Biochemist: The target is a peptidase inhibitor family I36 protein from Actinomycetes: MTDCPNESGYLCFWVNANYGGAMGKVSGNNTYWGNFTGGCNSTQRWNDCASAIRNEGLNCEAVVYEAANYGGSSWVINRDTQAADLTQWGKPSGGNWNDVISSNNWWCG

The starting design is a 93-residue minibinder: DDFDFGYDPSNPNERLLANRVKVFLQALRFYGVFSSSEKRRIKRQLRRLLRRFKRASSSSQRRRIAKQINRFVRRNYRRIARSQRRRRRRDQQ

Where do they meet?

Structural biologist: Binder helices 1 and 3 lie against target strands and loops bearing Y65, S74, V76, W89 and W107. All structures and effects of edits here are computed, not measured.

Biochemist: The starting design is our incumbent. What does N19→S/R87→K do to it?

Structural biologist: N19, in helix 1, hydrogen-bonds to target Y65 and N105; R87, in helix 3, contacts target Q88 and W89. Predicted affinity is lower. Lysine keeps both contacts, so the likelier cause is serine, which hardly reaches its partners.

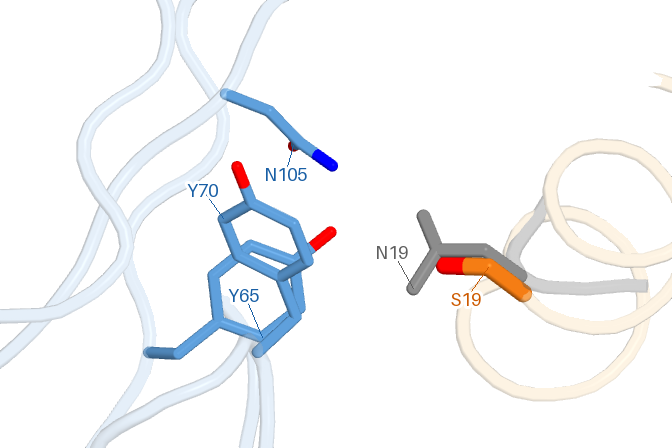
N19→S, with the old side chain gray, the new one orange, and target Y65, Y70 and N105 blue. Dashes in these pictures mark polar contacts in a single prediction; only those that persist from model to model count as bonds in the text.

Biochemist: And F30→S/R87→Y?

Structural biologist: F30, in helix 1, rests on the target's G90–K91–P92 loop, and R87 on target W89. The predicted loss is large. Serine reaches only P92, tyrosine finds no lasting partner, and the binder shifts, perhaps because both helices lose support.

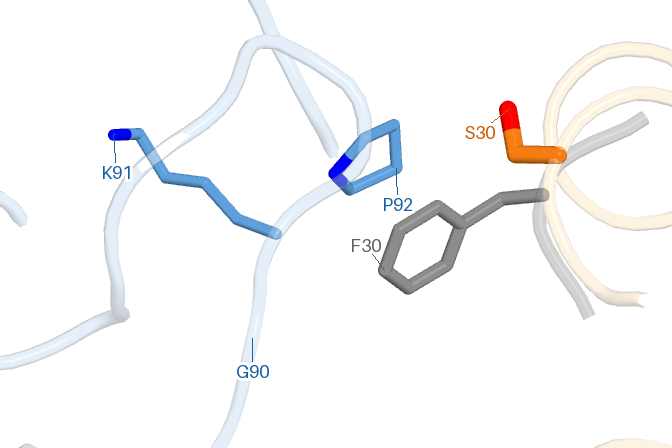
F30→S beside target G90, K91 and P92.

Biochemist: What about R20→W/V23→E/R87→E/Q92→H?

Structural biologist: R20 and V23 share target W107, with V23 also against target V63, Y65 and S74. R87 meets target W89, and Q92 target D80 and Q82. Predicted binding is sharply reduced, and no reliable placement emerges. Burying glutamate in a largely nonpolar patch could be responsible, but no edit is isolated.

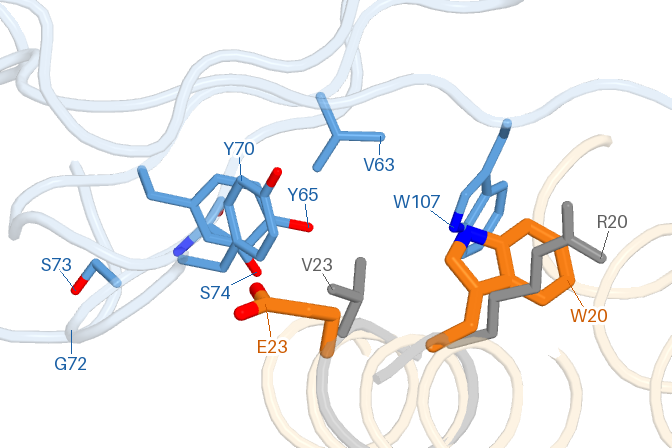
V23→E/R20→W laid onto the incumbent's pose, near target V63, Y65, S74 and W107.

Biochemist: How does Y31→Q/R88→V fare?

Structural biologist: Loop residue Y31 grazes target W75, while R88, in helix 3, lies against target I77, T81, Q82 and W89. Predicted affinity is much lower. The binder moves, leaving Q31 unengaged and V88 on target Y70. Valine may be too short for the original site.

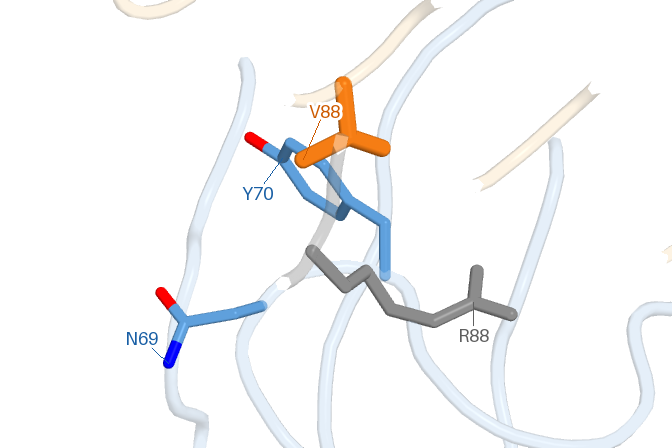
R88→V near target N69 and Y70, with the old binder laid onto the new pose.

Biochemist: And R87→T/D91→S?

Structural biologist: R87 touches target Q88 and W89; D91's backbone hydrogen-bonds to target Y19 and Q82. The pair is predicted to diminish binding. Neither replacement holds a contact and the pose changes, suggesting that the end of helix 3 helps position the binder.

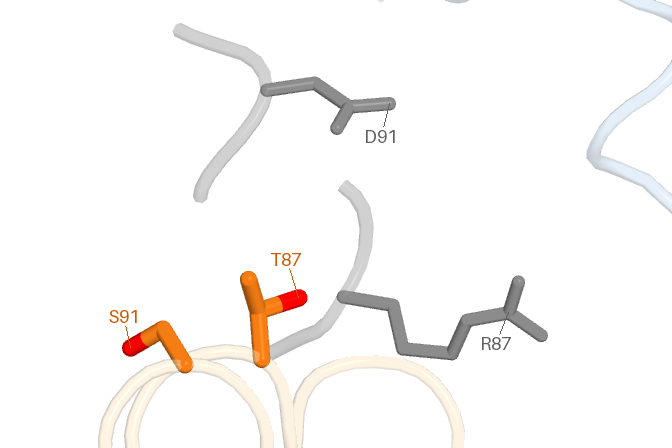
R87→T/D91→S, with the old binder laid onto the new pose.

Biochemist: What about R88→M alone?

Structural biologist: This replaces the arginine lying on target I77, T81, Q82 and W89. Predicted affinity is higher, making this design the incumbent. Methionine trades I77 for target W75, and binder R85 gains target T81. A flexible, uncharged chain probably suits these tryptophans better.

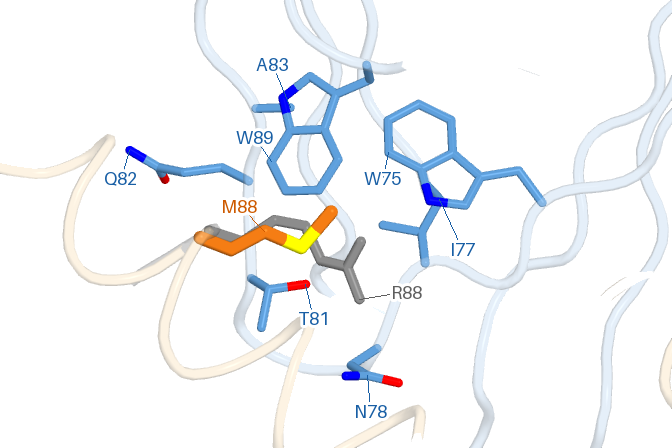
R88→M among target W75, I77, T81, Q82 and W89.

Biochemist: What does Q26→N/R87→K do?

Structural biologist: Q26, in helix 1, hydrogen-bonds to target S74 and the backbone of G72 and S74; R87 still meets target Q88 and W89. There is a large predicted loss. Lysine preserves its contacts, but asparagine holds none, probably because it is one carbon shorter than glutamine.

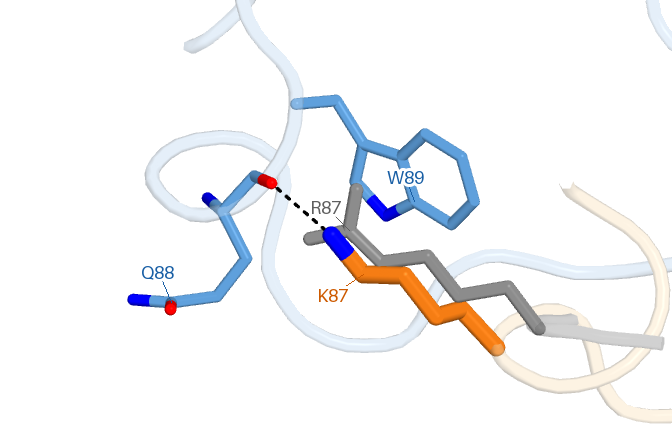
R87→K beside target Q88 and W89.

Biochemist: And F30→H, where the phenyl ring covers target G90, K91 and P92?

Structural biologist: Predicted binding is essentially unchanged, so F30 stays. Histidine lies against K91 and P92 and hydrogen-bonds to G90's backbone. Another flat ring apparently serves about as well.

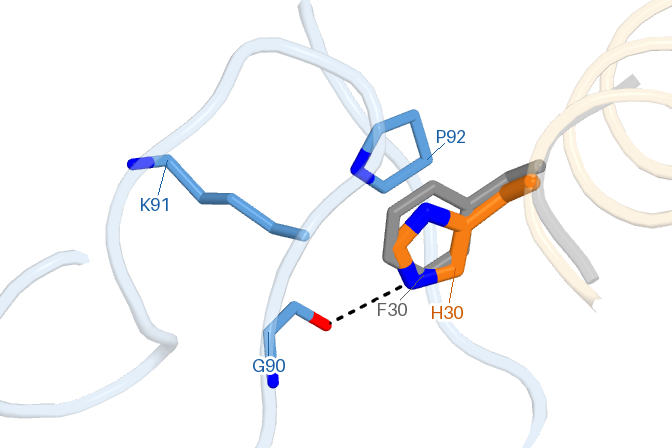
F30→H beside target G90, K91 and P92.

Biochemist: How about S83→Q/M88→Q?

Structural biologist: S83 has no stable partner; M88 touches target W75, T81, Q82 and W89. Predicted affinity is about level, and the incumbent stands. Q83 stays free, while binder Q88 retains T81 and W89 and hydrogen-bonds to target N78. Length and neutrality may matter more here than hydrophobicity.

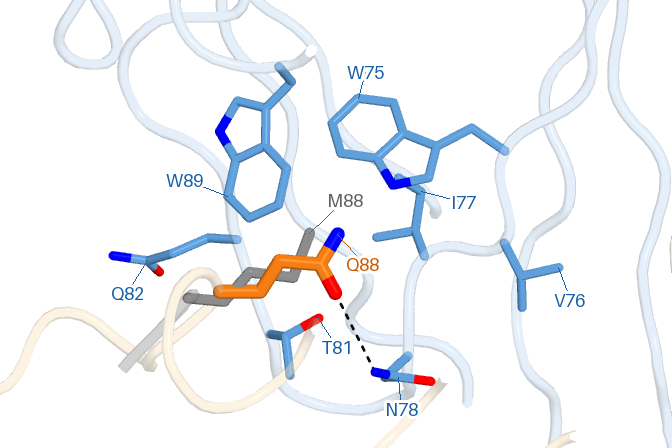
M88→Q near target W75, N78, T81 and W89.

Biochemist: And F30→V, at the target's G90–P92 loop?

Structural biologist: Predicted binding is reduced. Valine keeps only P92 of that loop, and although binder K22, Q26 and Y31 gain contacts, these seemingly cannot replace a ring's broad coverage.

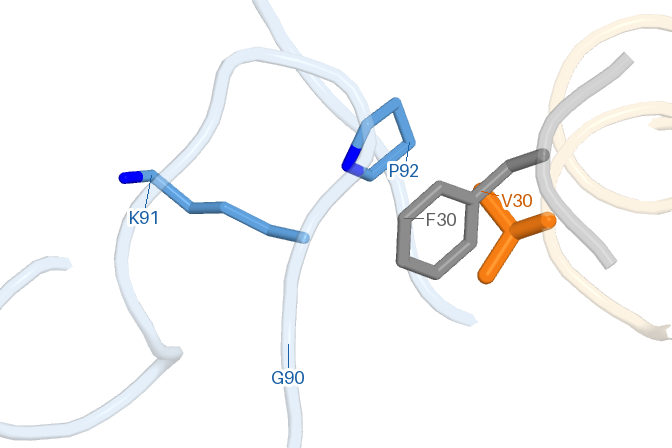
F30→V beside target G90, K91 and P92.

Biochemist: What happens with L16→I/N19→L/R20→G/F30→L, all in helix 1?

Structural biologist: In order, the old residues skim target W106, bond to Y65 and N105, contact W107 and C108, and cover the G90 loop. Predicted affinity is far lower. The binder cannot be placed with confidence, so contacts offer no explanation, though glycine could destabilize the helix.

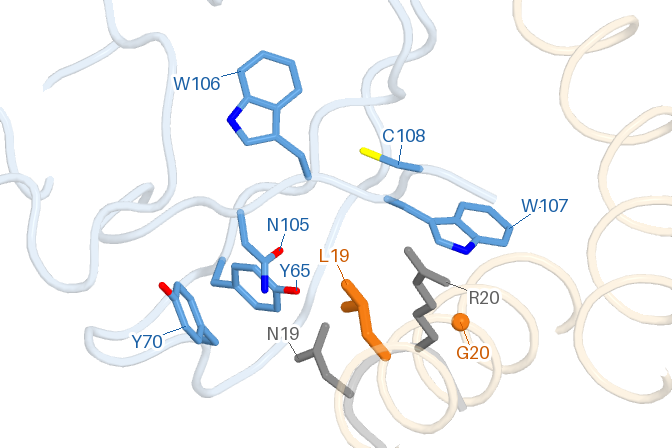
N19→L/R20→G with target Y65, Y70, N105 and W107.

Biochemist: And N19→L/K22→R/R87→K/Q92→R?

Structural biologist: N19 bonds to target Y65 and N105, and K22 to target Y70's backbone. R87 meets target Q88 and W89, and Q92 target Q82. The combination is predicted to boost binding and becomes the incumbent. L19 nestles against Y65 and Y70, R22 adds a bond to target G72's backbone, and K87 keeps only W89. R92 bonds to target D80's backbone, though it nears the like-charged target R54. Nonpolar packing and extra hydrogen bonds may both help; the credit cannot be divided.

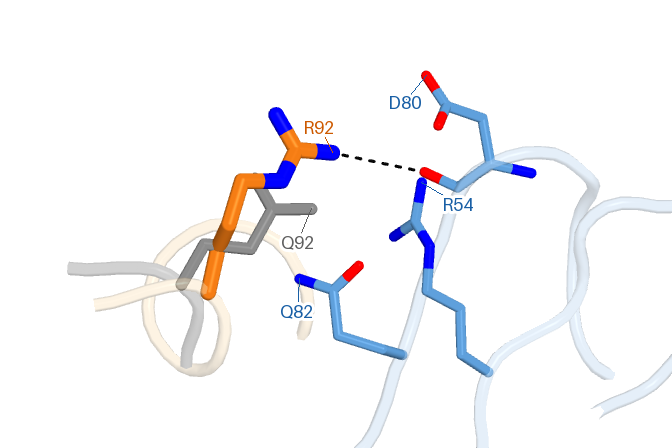
Q92→R near target R54, D80 and Q82.

Biochemist: What of V23→I/F30→M/R74→K/D91→A?

Structural biologist: V23 touches target Y65, S74 and W107, and F30 the target's G90 loop. R74, in helix 3, forms a salt bridge with target E61, and D91 now meets target A83 and A84. The result is a predicted loss. I23 trades S74 for target V63, M30 keeps the loop, K74 loses the bridge, and A91 moves to target D80. The missing bridge is one plausible cause.

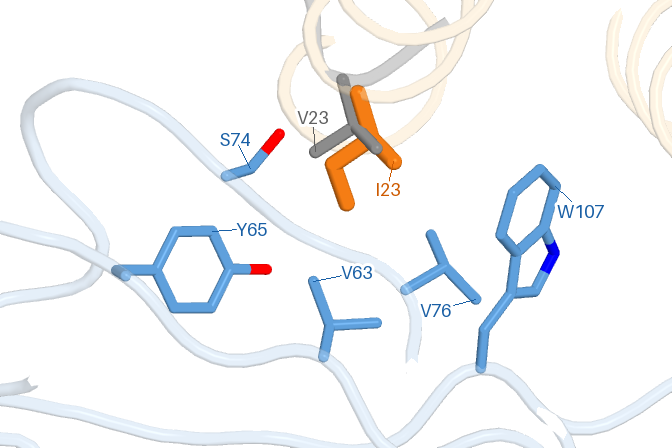
V23→I among target V63, Y65, S74 and W107.

Biochemist: And R20→I/Q26→N?

Structural biologist: R20 lies on target W107 and bonds to W106's backbone; Q26 bonds to target G72 and S74. Predicted affinity is lower. Isoleucine keeps only the packing, and asparagine again disengages, which points to lost hydrogen bonds.

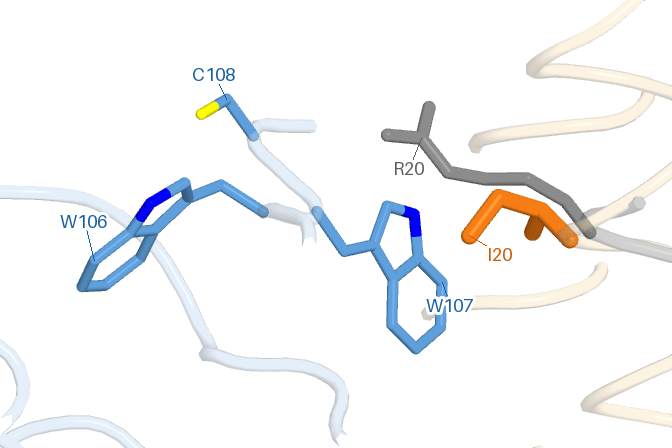
R20→I beside target W106, W107 and C108.

Biochemist: What about R85→L, in helix 3, where arginine just brushes target N78?

Structural biologist: Predicted binding hardly changes, and R85 stays. Leucine settles against N78, but nonpolar contact with this polar residue seems to add little.

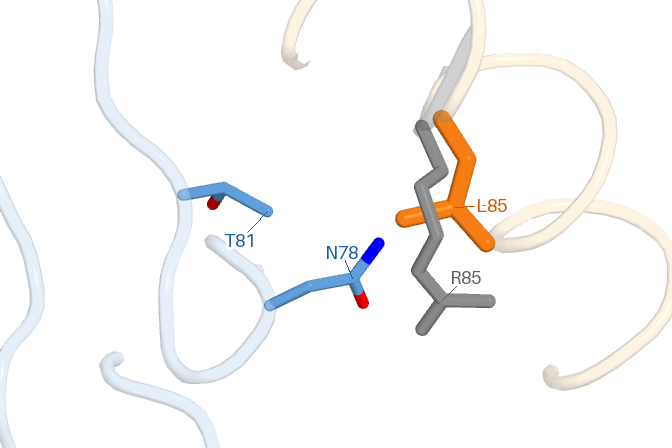
R85→L near target N78 and T81.

Biochemist: And the reversion L19→N/M88→R?

Structural biologist: L19 sits against target Y65 and Y70, and M88 against target W75, T81, Q82 and W89. Reverting is predicted to diminish binding. N19 regains its hydrogen bonds and R88 bonds to target N78 and T81, but they give up Y70 and W75. That aromatic packing may be worth more.

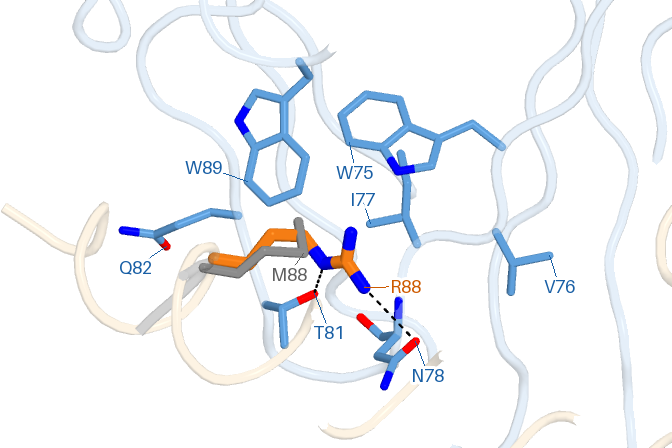
M88→R among target W75, N78, T81 and W89.

Biochemist: How does A81→M/S83→V fare?

Structural biologist: In helix 3, A81's backbone bonds to target N78, while S83 has no lasting contact. Predicted binding is improved, giving a new incumbent. M81 keeps the bond and presses on target V76 and N78, and binder Q84 gains hydrogen bonds to both. V83 remains unengaged, so methionine is the likelier contributor, though it is not tested alone.

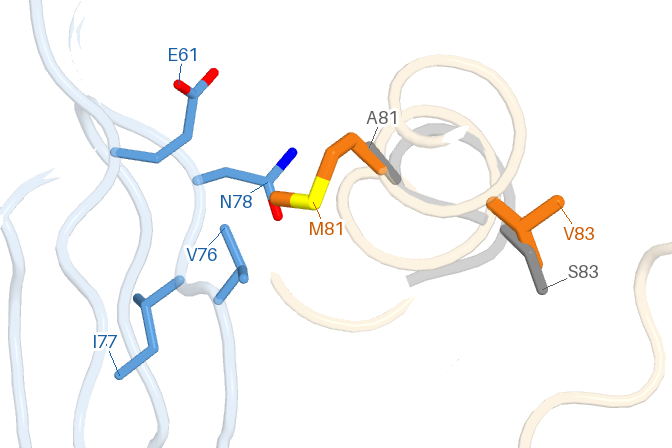
A81→M/S83→V near target V76, I77 and N78.

Biochemist: And R20→K/R22→Y/R74→P/K87→N?

Structural biologist: R20 bonds to the target backbone at W106, and R22 at Y70 and G72. R74 pairs with target E61, and K87 leans on target W89. Predicted affinity is far lower. The binder shifts; K20 and N87 still touch target tryptophans, but Y22 and P74 lose hold. Proline may also distort helix 3.

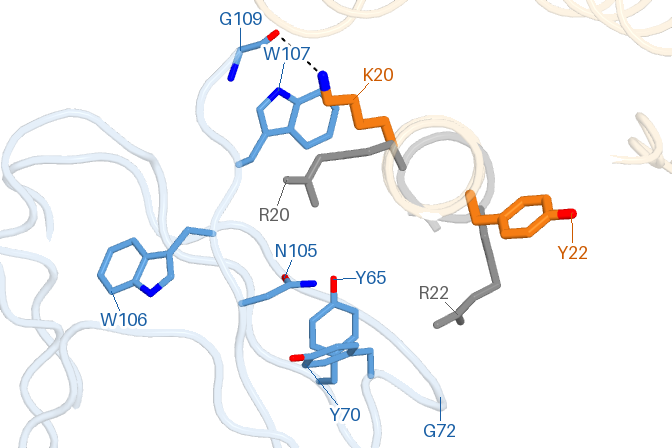
R20→K/R22→Y near target Y70, G72, W106 and W107.

Biochemist: Which design is best overall?

Structural biologist: The one carrying N19→L/K22→R/A81→M/S83→V/R87→K/R88→M/Q92→R, with a confidently modelled interface and much higher predicted affinity than the start: DDFDFGYDPSNPNERLLALRVRVFLQALRFYGVFSSSEKRRIKRQLRRLLRRFKRASSSSQRRRIAKQINRFVRRNYRRIMRVQRRKMRRDRQ

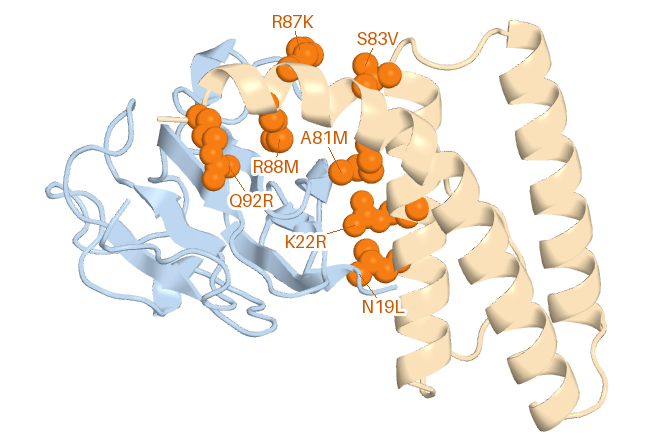
The final complex, with the target pale blue, the binder pale orange, and side chains that differ from the start as orange spheres.

Biochemist: So what does this target want from a binder?

Structural biologist: On helix 1, the predictions favor nonpolar L19 and V23 against the target's aromatics, and long hydrogen-bonding chains, R20, R22 and Q26, reaching its backbone. Position 30 does best with a ring, phenylalanine or histidine.

On helix 3, they favor R74 opposite target E61, methionine at 81 over target V76, arginine or lysine at 87, and a long neutral chain, methionine or glutamine, at 88 beside target W89. Binder V73, Y77 and Q84 also line the interface but are untested.

They disfavor shortening positions 26, 30 or 88, and probably a charge at 23 or glycine and proline within the helices. Of these preferences, only those at 30 and 88 have support from single edits; the rest are inferred from combinations.